Target, Gamma-butyrobetaine hydroxylase-like N-terminal domain-containing protein: MTTSTPNVTDLKLKRKSRILEISFDNGEQYQLTCEMLRVYSPSAEVHGHGNPKLVTHKKNVNITRIEPVGNYAVKIVFDDGHDTGLFSWQVLYDLATHQVELWEKYLARLRAEKASREPLIAMNIKYN

Starting minibinder: MKIRIYYFYFKFKSKSGREYEIEVIMWRGSDGILRRIPDDPPDLLEEDEEAFDKFLDNFFDKNKNKKSAELLTPYGYFEFRKLKETIQ

The predicted pose of the binder on its target:
Amino acid sequence: MTTSTPNVTDLKLKRKSRILEISFDNGEQYQLTCEMLRVYSPSAEVHGHGNPKLVTHKKNVNITRIEPVGNYAVKIVFDDGHDTGLFSWQVLYDLATHQVELWEKYLARLRAEKASREPLIAMNIKYN
Amino acid sequence: MKIRIYYFYFKFKSKSGREYEIEVIMWRGSDGILRRIPDDPPDLLEEDEEAFDKFLDNFFDKNKNKKSAELLTPYGYFEFRKLKETIQ
Repeated sequence: MTTSTPNVTDLKLKRKSRILEISFDNGEQYQLTCEMLRVYSPSAEVHGHGNPKLVTHKKNVNITRIEPVGNYAVKIVFDDGHDTGLFSWQVLYDLATHQVELWEKYLARLRAEKASREPLIAMNIKYN
Repeated sequence: MKIRIYYFYFKFKSKSGREYEIEVIMWRGSDGILRRIPDDPPDLLEEDEEAFDKFLDNFFDKNKNKKSAELLTPYGYFEFRKLKETIQ
């Protein structure tokens, strides 16, 4: 059996629930939170040459727009100003199919570094 | 290779009697796949969601170059406006 990355056909942006619902041409459909997309955004800022930077305080982040880029990716722009993440169909599929494992790894890293998902404004605390 | 991206606003009166307003980004890739990004759509009844999807499948090639129209279709009554186009 040969497998390849399925193609995205629909990206339904649900702003109230902060969910991106993704449909693939293999008939599969997944939901990813805006927070997860922000945390795992494939940008140079998040994915340096070494250990990825821990993204924090993005529990309530939302997507402001999604822009098609070429035939196989979208740029996702977040309301915190992050606009450098280019999400290929493969990135989206990898996030969608491994989301439980990836989310648990993120939570574990937050605990280890004593960091928070809560918005800074809601916490009324500044961090360095 | 250029990809033209279309931004549409739809008013959709379904056969179920519900009315919806939906903005959708649409484009056809060089691979021939019609893609869509509904922007914060309302919660459609399941039958209305199916009808809207079928409408969009038949809408795009015939209407992408129109600024607006009213369309009575097997899937319901639609009004649309093209909000803009962009080129990659």

Every structure and outcome here comes from computational prediction, with nothing measured in an assay.

## Variant 1: R35Y

Problem: Might the R35Y variant be expected to bind the target more poorly?

Solution: Yes, far poorer binding is expected. On binder strand 3, R35 hydrogen-bonds to the backbone of target V8 and rests against target T9 and W89. With tyrosine, no reliable complex emerges; its rigid ring probably cannot follow arginine's path.

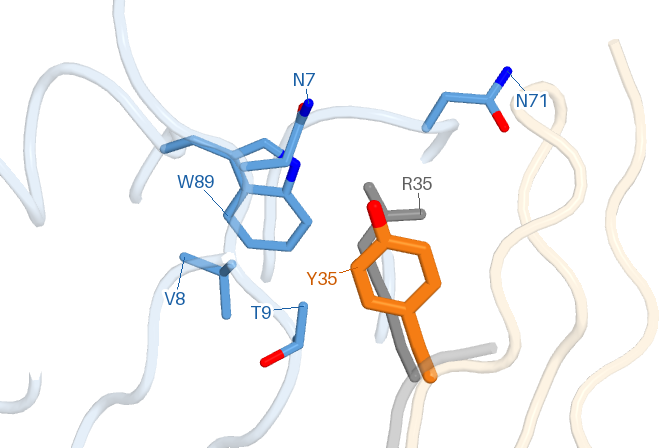
R35Y, with the old side chain gray, the new one orange, and target residues including V8, T9 and W89 blue. Each close-up shows one of several predicted models, with close polar atoms joined by dashes; a bond that most other predictions lack is treated as absent in the text.

## Variant 2: R35S

Problem: Judge the R35S variant: does predicted binding drop?

Solution: Yes, it drops steeply, and the binder's placement becomes uncertain. Serine can hydrogen-bond, but is probably too short to reach target V8 or cover W89 as arginine does.

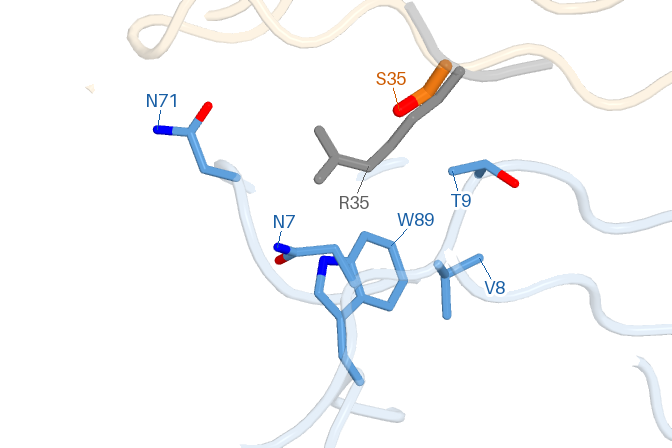
R35S near target V8, T9 and W89.

## Variant 3: R35K

Problem: Good or bad for predicted binding: R35K?

Solution: Very bad. Lysine keeps the positive charge yet yields no dependable pose. This suggests that the site around target V8 and W89 needs arginine's flat, hydrogen-bonding guanidinium group.

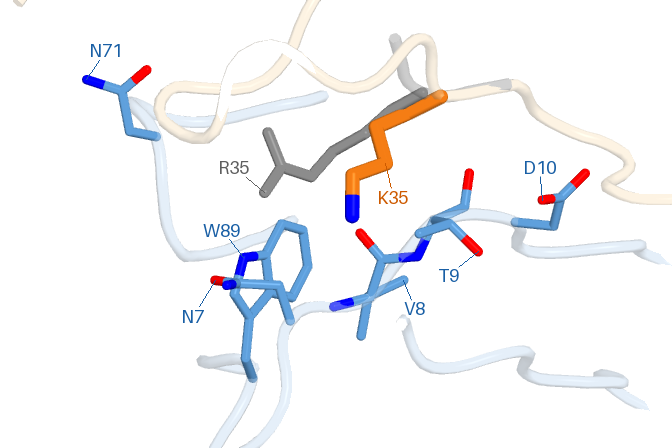
R35K near target V8, T9, D10 and W89.

## Variant 4: R35Q

Problem: Does R35Q improve predicted binding?

Solution: No, it is much worse. The binder sits differently, and Q35 only grazes target E104, leaving target V8, T9 and W89 behind. Glutamine, too, apparently lacks arginine's combination of reach, shape and charge.

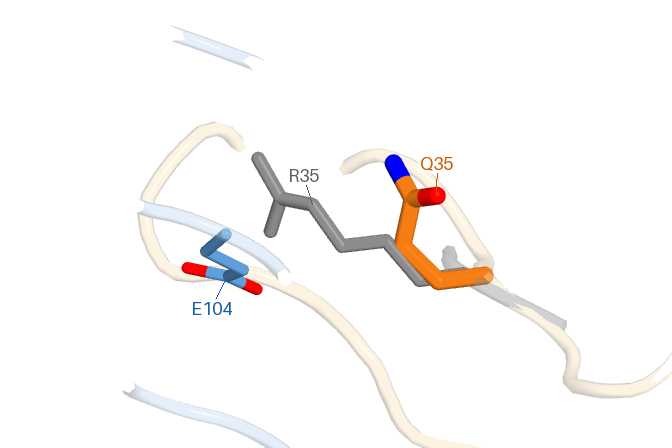
R35Q near target E104.

## Variant 5: I5L

Problem: Is I5L predicted to make this binder stickier?

Solution: No, far less sticky. I5, on binder strand 1, lies against target P68, whereas the leucine variant cannot be placed reliably. Both residues are hydrophobic and the same size, so isoleucine's branching near the backbone, which suits strands, may matter.

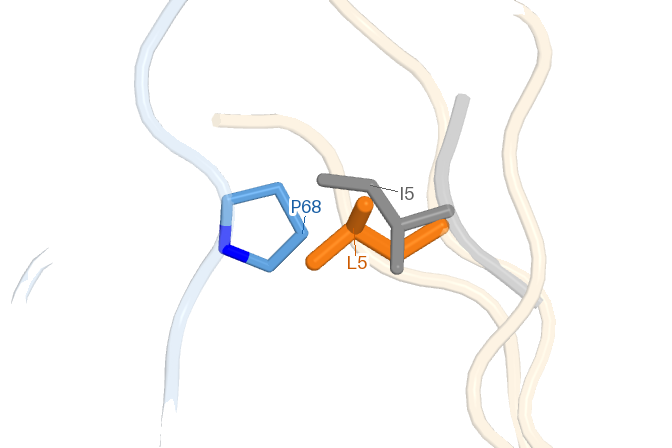
I5L near target P68.

## Variant 6: I5F

Problem: Might I5F be expected to weaken binding?

Solution: Yes, much weaker binding is expected, with no trustworthy bound arrangement. Phenylalanine offers more nonpolar surface, but the fit against target P68 again seems to depend on isoleucine's shape.

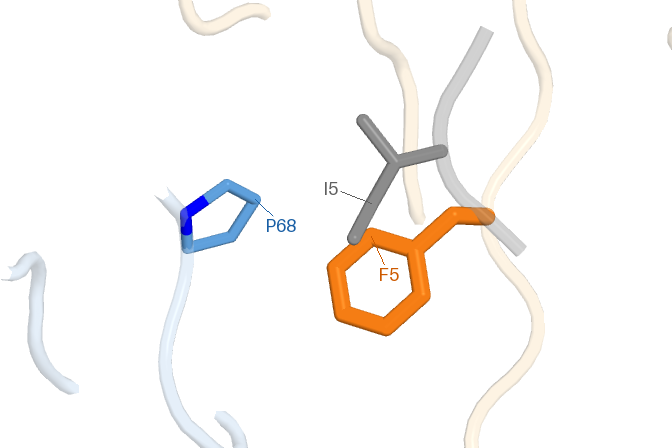
I5F near target P68.

## Variant 7: I3Y

Problem: Judge the I3Y variant: does computed binding drop?

Solution: Yes, sharply. I3, on binder strand 1, touches the target loop at G70 and N71. Tyrosine leaves the docking uncertain, perhaps because a large ring fits poorly beside that loop.

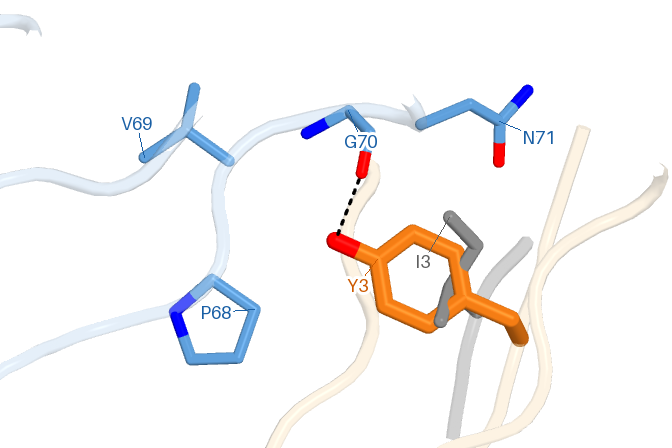
I3Y near target P68, V69, G70 and N71.

## Variant 8: P38Y

Problem: Good or bad for modelled binding: P38Y?

Solution: Bad. P38, on binder strand 3, contacts target K12 and pairs its backbone with target L13. Tyrosine keeps both and, having the backbone NH that proline lacks, also bonds to target L11. Its neighbours gain packing too, but binder D40 and P41 lose some, and binder E49 loses its salt bridge to target K12. These losses may outweigh the gains.

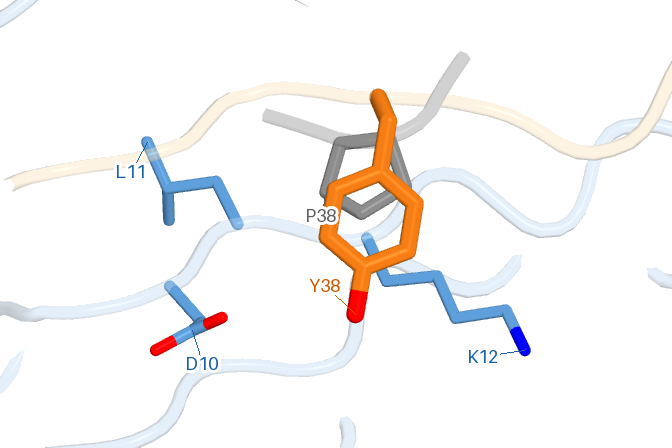
P38Y near target D10, L11 and K12.

## Variant 9: P42D

Problem: Does P42D improve predicted binding?

Solution: Yes, it goes up, and this variant becomes the running best. P42, in a binder loop, has no lasting target contact; aspartate lies against target K16 and hydrogen-bonds to its backbone. Binder D53 gains a salt bridge to target K12, while binder D40 and P41 give up contacts with target R15 and K12, respectively. An acidic side chain plausibly suits this basic stretch of the target.

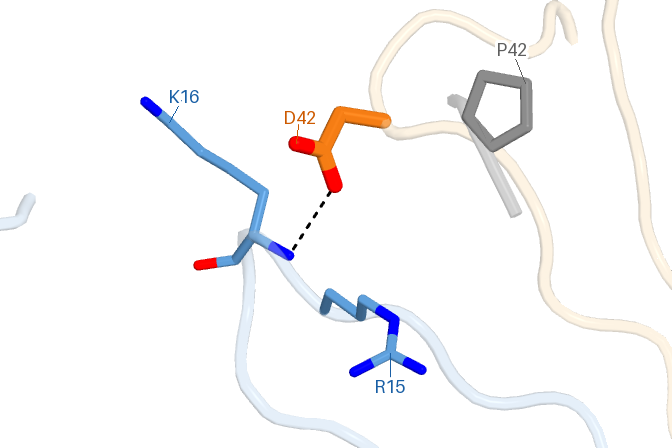
P42D near target R15 and K16.

## Variant 10: I3F

Problem: With P42D in place, is I3F predicted to make the binder stickier?

Solution: No, far less sticky. Phenylalanine still touches target G70 and N71, so local contacts do not explain the drop. Farther away, binder D42 switches from target K16 to R15, and binder E49 loses its bridge to target K12. As with tyrosine, a ring here may disturb the overall fit.

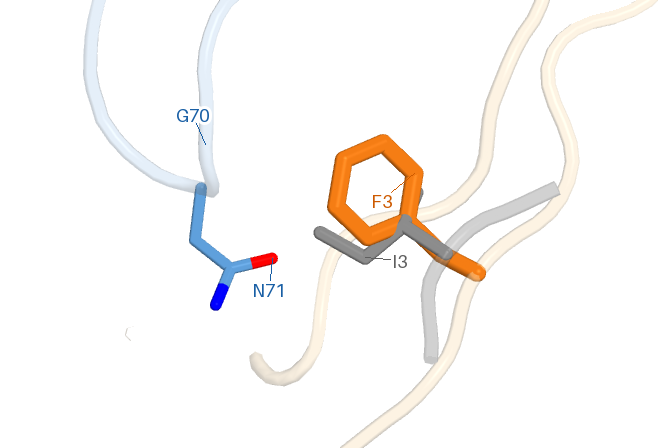
I3F near target G70 and N71.

## Variant 11: Q88M

Problem: Might the Q88M variant be expected to bind more poorly?

Solution: Yes, far poorer binding is expected. In the running best, Q88 on binder strand 5 hydrogen-bonds to the backbone of target P68 and G70 and leans on V69. Methionine merely brushes P68 and V69, so the missing amide is a likely cause. Binder D42 also loses its hydrogen bond to target K16, and binder E49 its bridge to target K12.

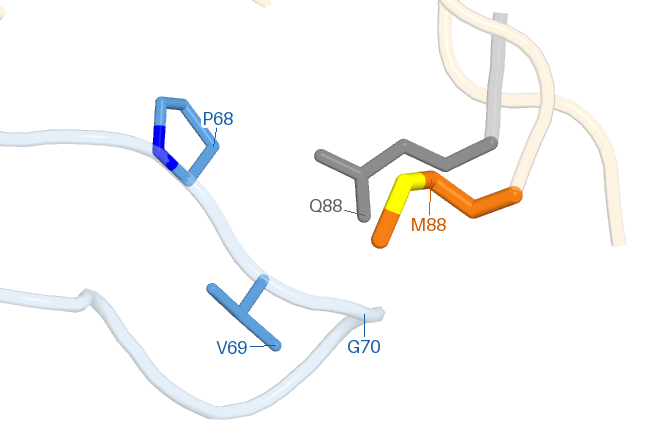
Q88M near target P68, V69 and G70.

## Variant 12: Y75Q

Problem: Judge the Y75Q variant: does predicted binding drop?

Solution: Yes, greatly. Neither residue at this binder loop position steadily touches the target, so the effect is presumably indirect. Binder D42 lets go of target K16, and binder E49 of target K12. New links from binder L44 and D53 to target K16 and K14 apparently do not compensate.

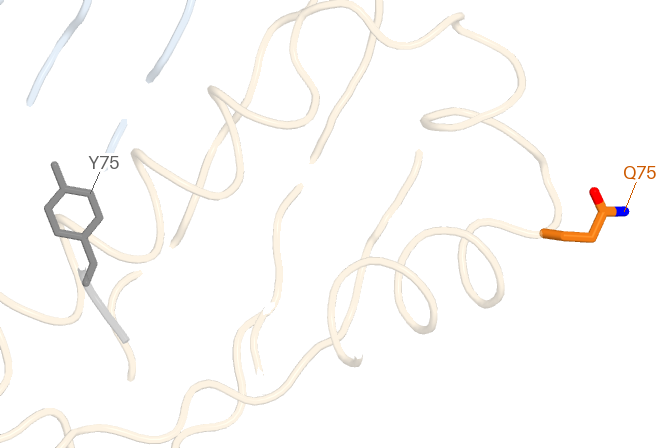
Close-up of Y75Q on the binder.

## Variant 13: I25F

Problem: Good or bad for computed binding: I25F?

Solution: Very bad. In the running best, I25 on binder strand 2 presses against target P68. Phenylalanine gives no convincing complex, possibly because it crowds a patch shared with binder I5 and W27.

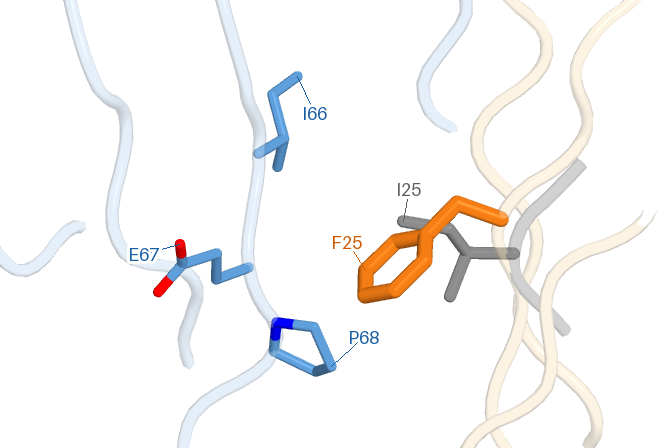
I25F near target I66, E67 and P68.

## Variant 14: I25V

Problem: Does I25V improve predicted binding?

Solution: No, it is far worse, and the pose is unresolved. Valine keeps isoleucine's branching but is one carbon smaller. Since larger and smaller residues both lose, packing against target P68 seems to need a close size match.

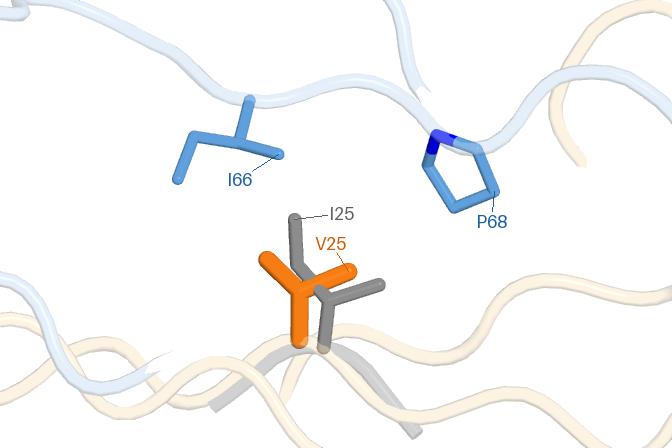
I25V near target I66 and P68.

## Variant 15: N65D

Problem: Is N65D predicted to make this binder stickier?

Solution: Yes, stickier, and it joins P42D in the running best. Neither residue at this binder loop position holds a target contact. Elsewhere, binder D40 pairs its backbone with target R15, and binder D43 meets target K14 and the R15 backbone, while binder D42 releases target K16. This rearrangement may help, though the contacts do not show how N65D brings it about.

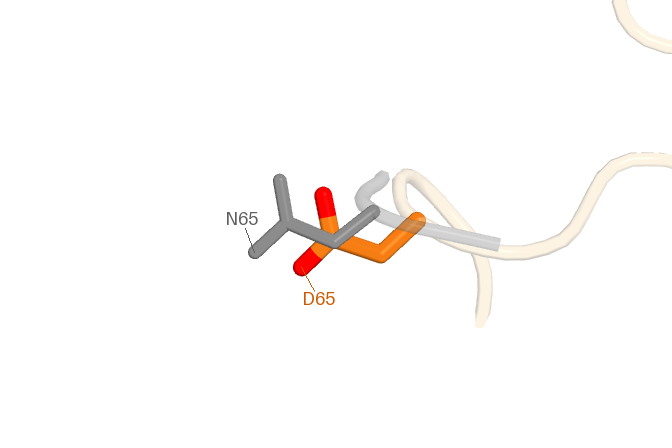
Close-up of N65D on the binder.

## Variant 16: E49W

Problem: Might E49W be expected to weaken binding?

Solution: Yes, much weaker binding is expected. E49, on binder helix 1, sits near the like-charged target E21 but forms salt bridges with target K12 and K14. Tryptophan makes no persistent contact, and the binder docks differently. The bridges probably matter more than the repulsion.

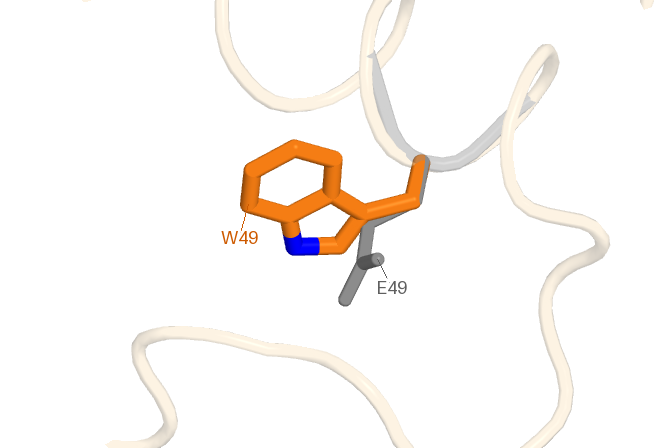
Close-up of E49W on the binder.

## What this target wants

The overall best design carries P42D and N65D. It is predicted to bind far better than the start, with a confidently modelled interface.

Final sequence: MKIRIYYFYFKFKSKSGREYEIEVIMWRGSDGILRRIPDDPDDLLEEDEEAFDKFLDNFFDKNKDKKSAELLTPYGYFEFRKLKETIQ

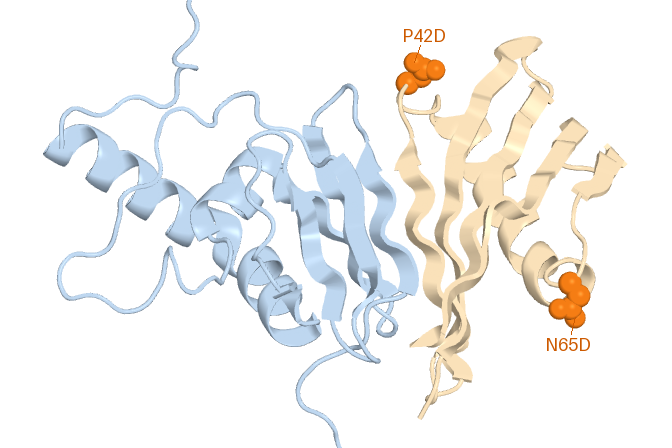
The whole final complex, with the target pale blue, the binder pale orange, and the P42D and N65D side chains as orange spheres.

The predictions favor a binder strand whose R36, P38 and D40 pair with the backbone of target T9, L11, L13 and R15. Beside them, binder position 35 needs arginine to reach target V8 and W89; even lysine falls short.

Around target P68 to N71, they favor closely fitted isoleucines at binder positions 3, 5 and 25, and a hydrogen-bonding glutamine at 88.

Along the target's basic stretch from K12 to K16, they favor acidic partners: binder D39, D43, E49 and D53. Aspartates at binder positions 42 and 65 also help, although neither steadily touches the target in the final model.

The predictions argue against reshaping those isoleucines, adding aromatic rings at the tested interface positions, or assuming that a residue without contacts, such as binder Y75, is free to change. Several losing variants also break the bridge from binder E49 to target K12, so it appears worth preserving.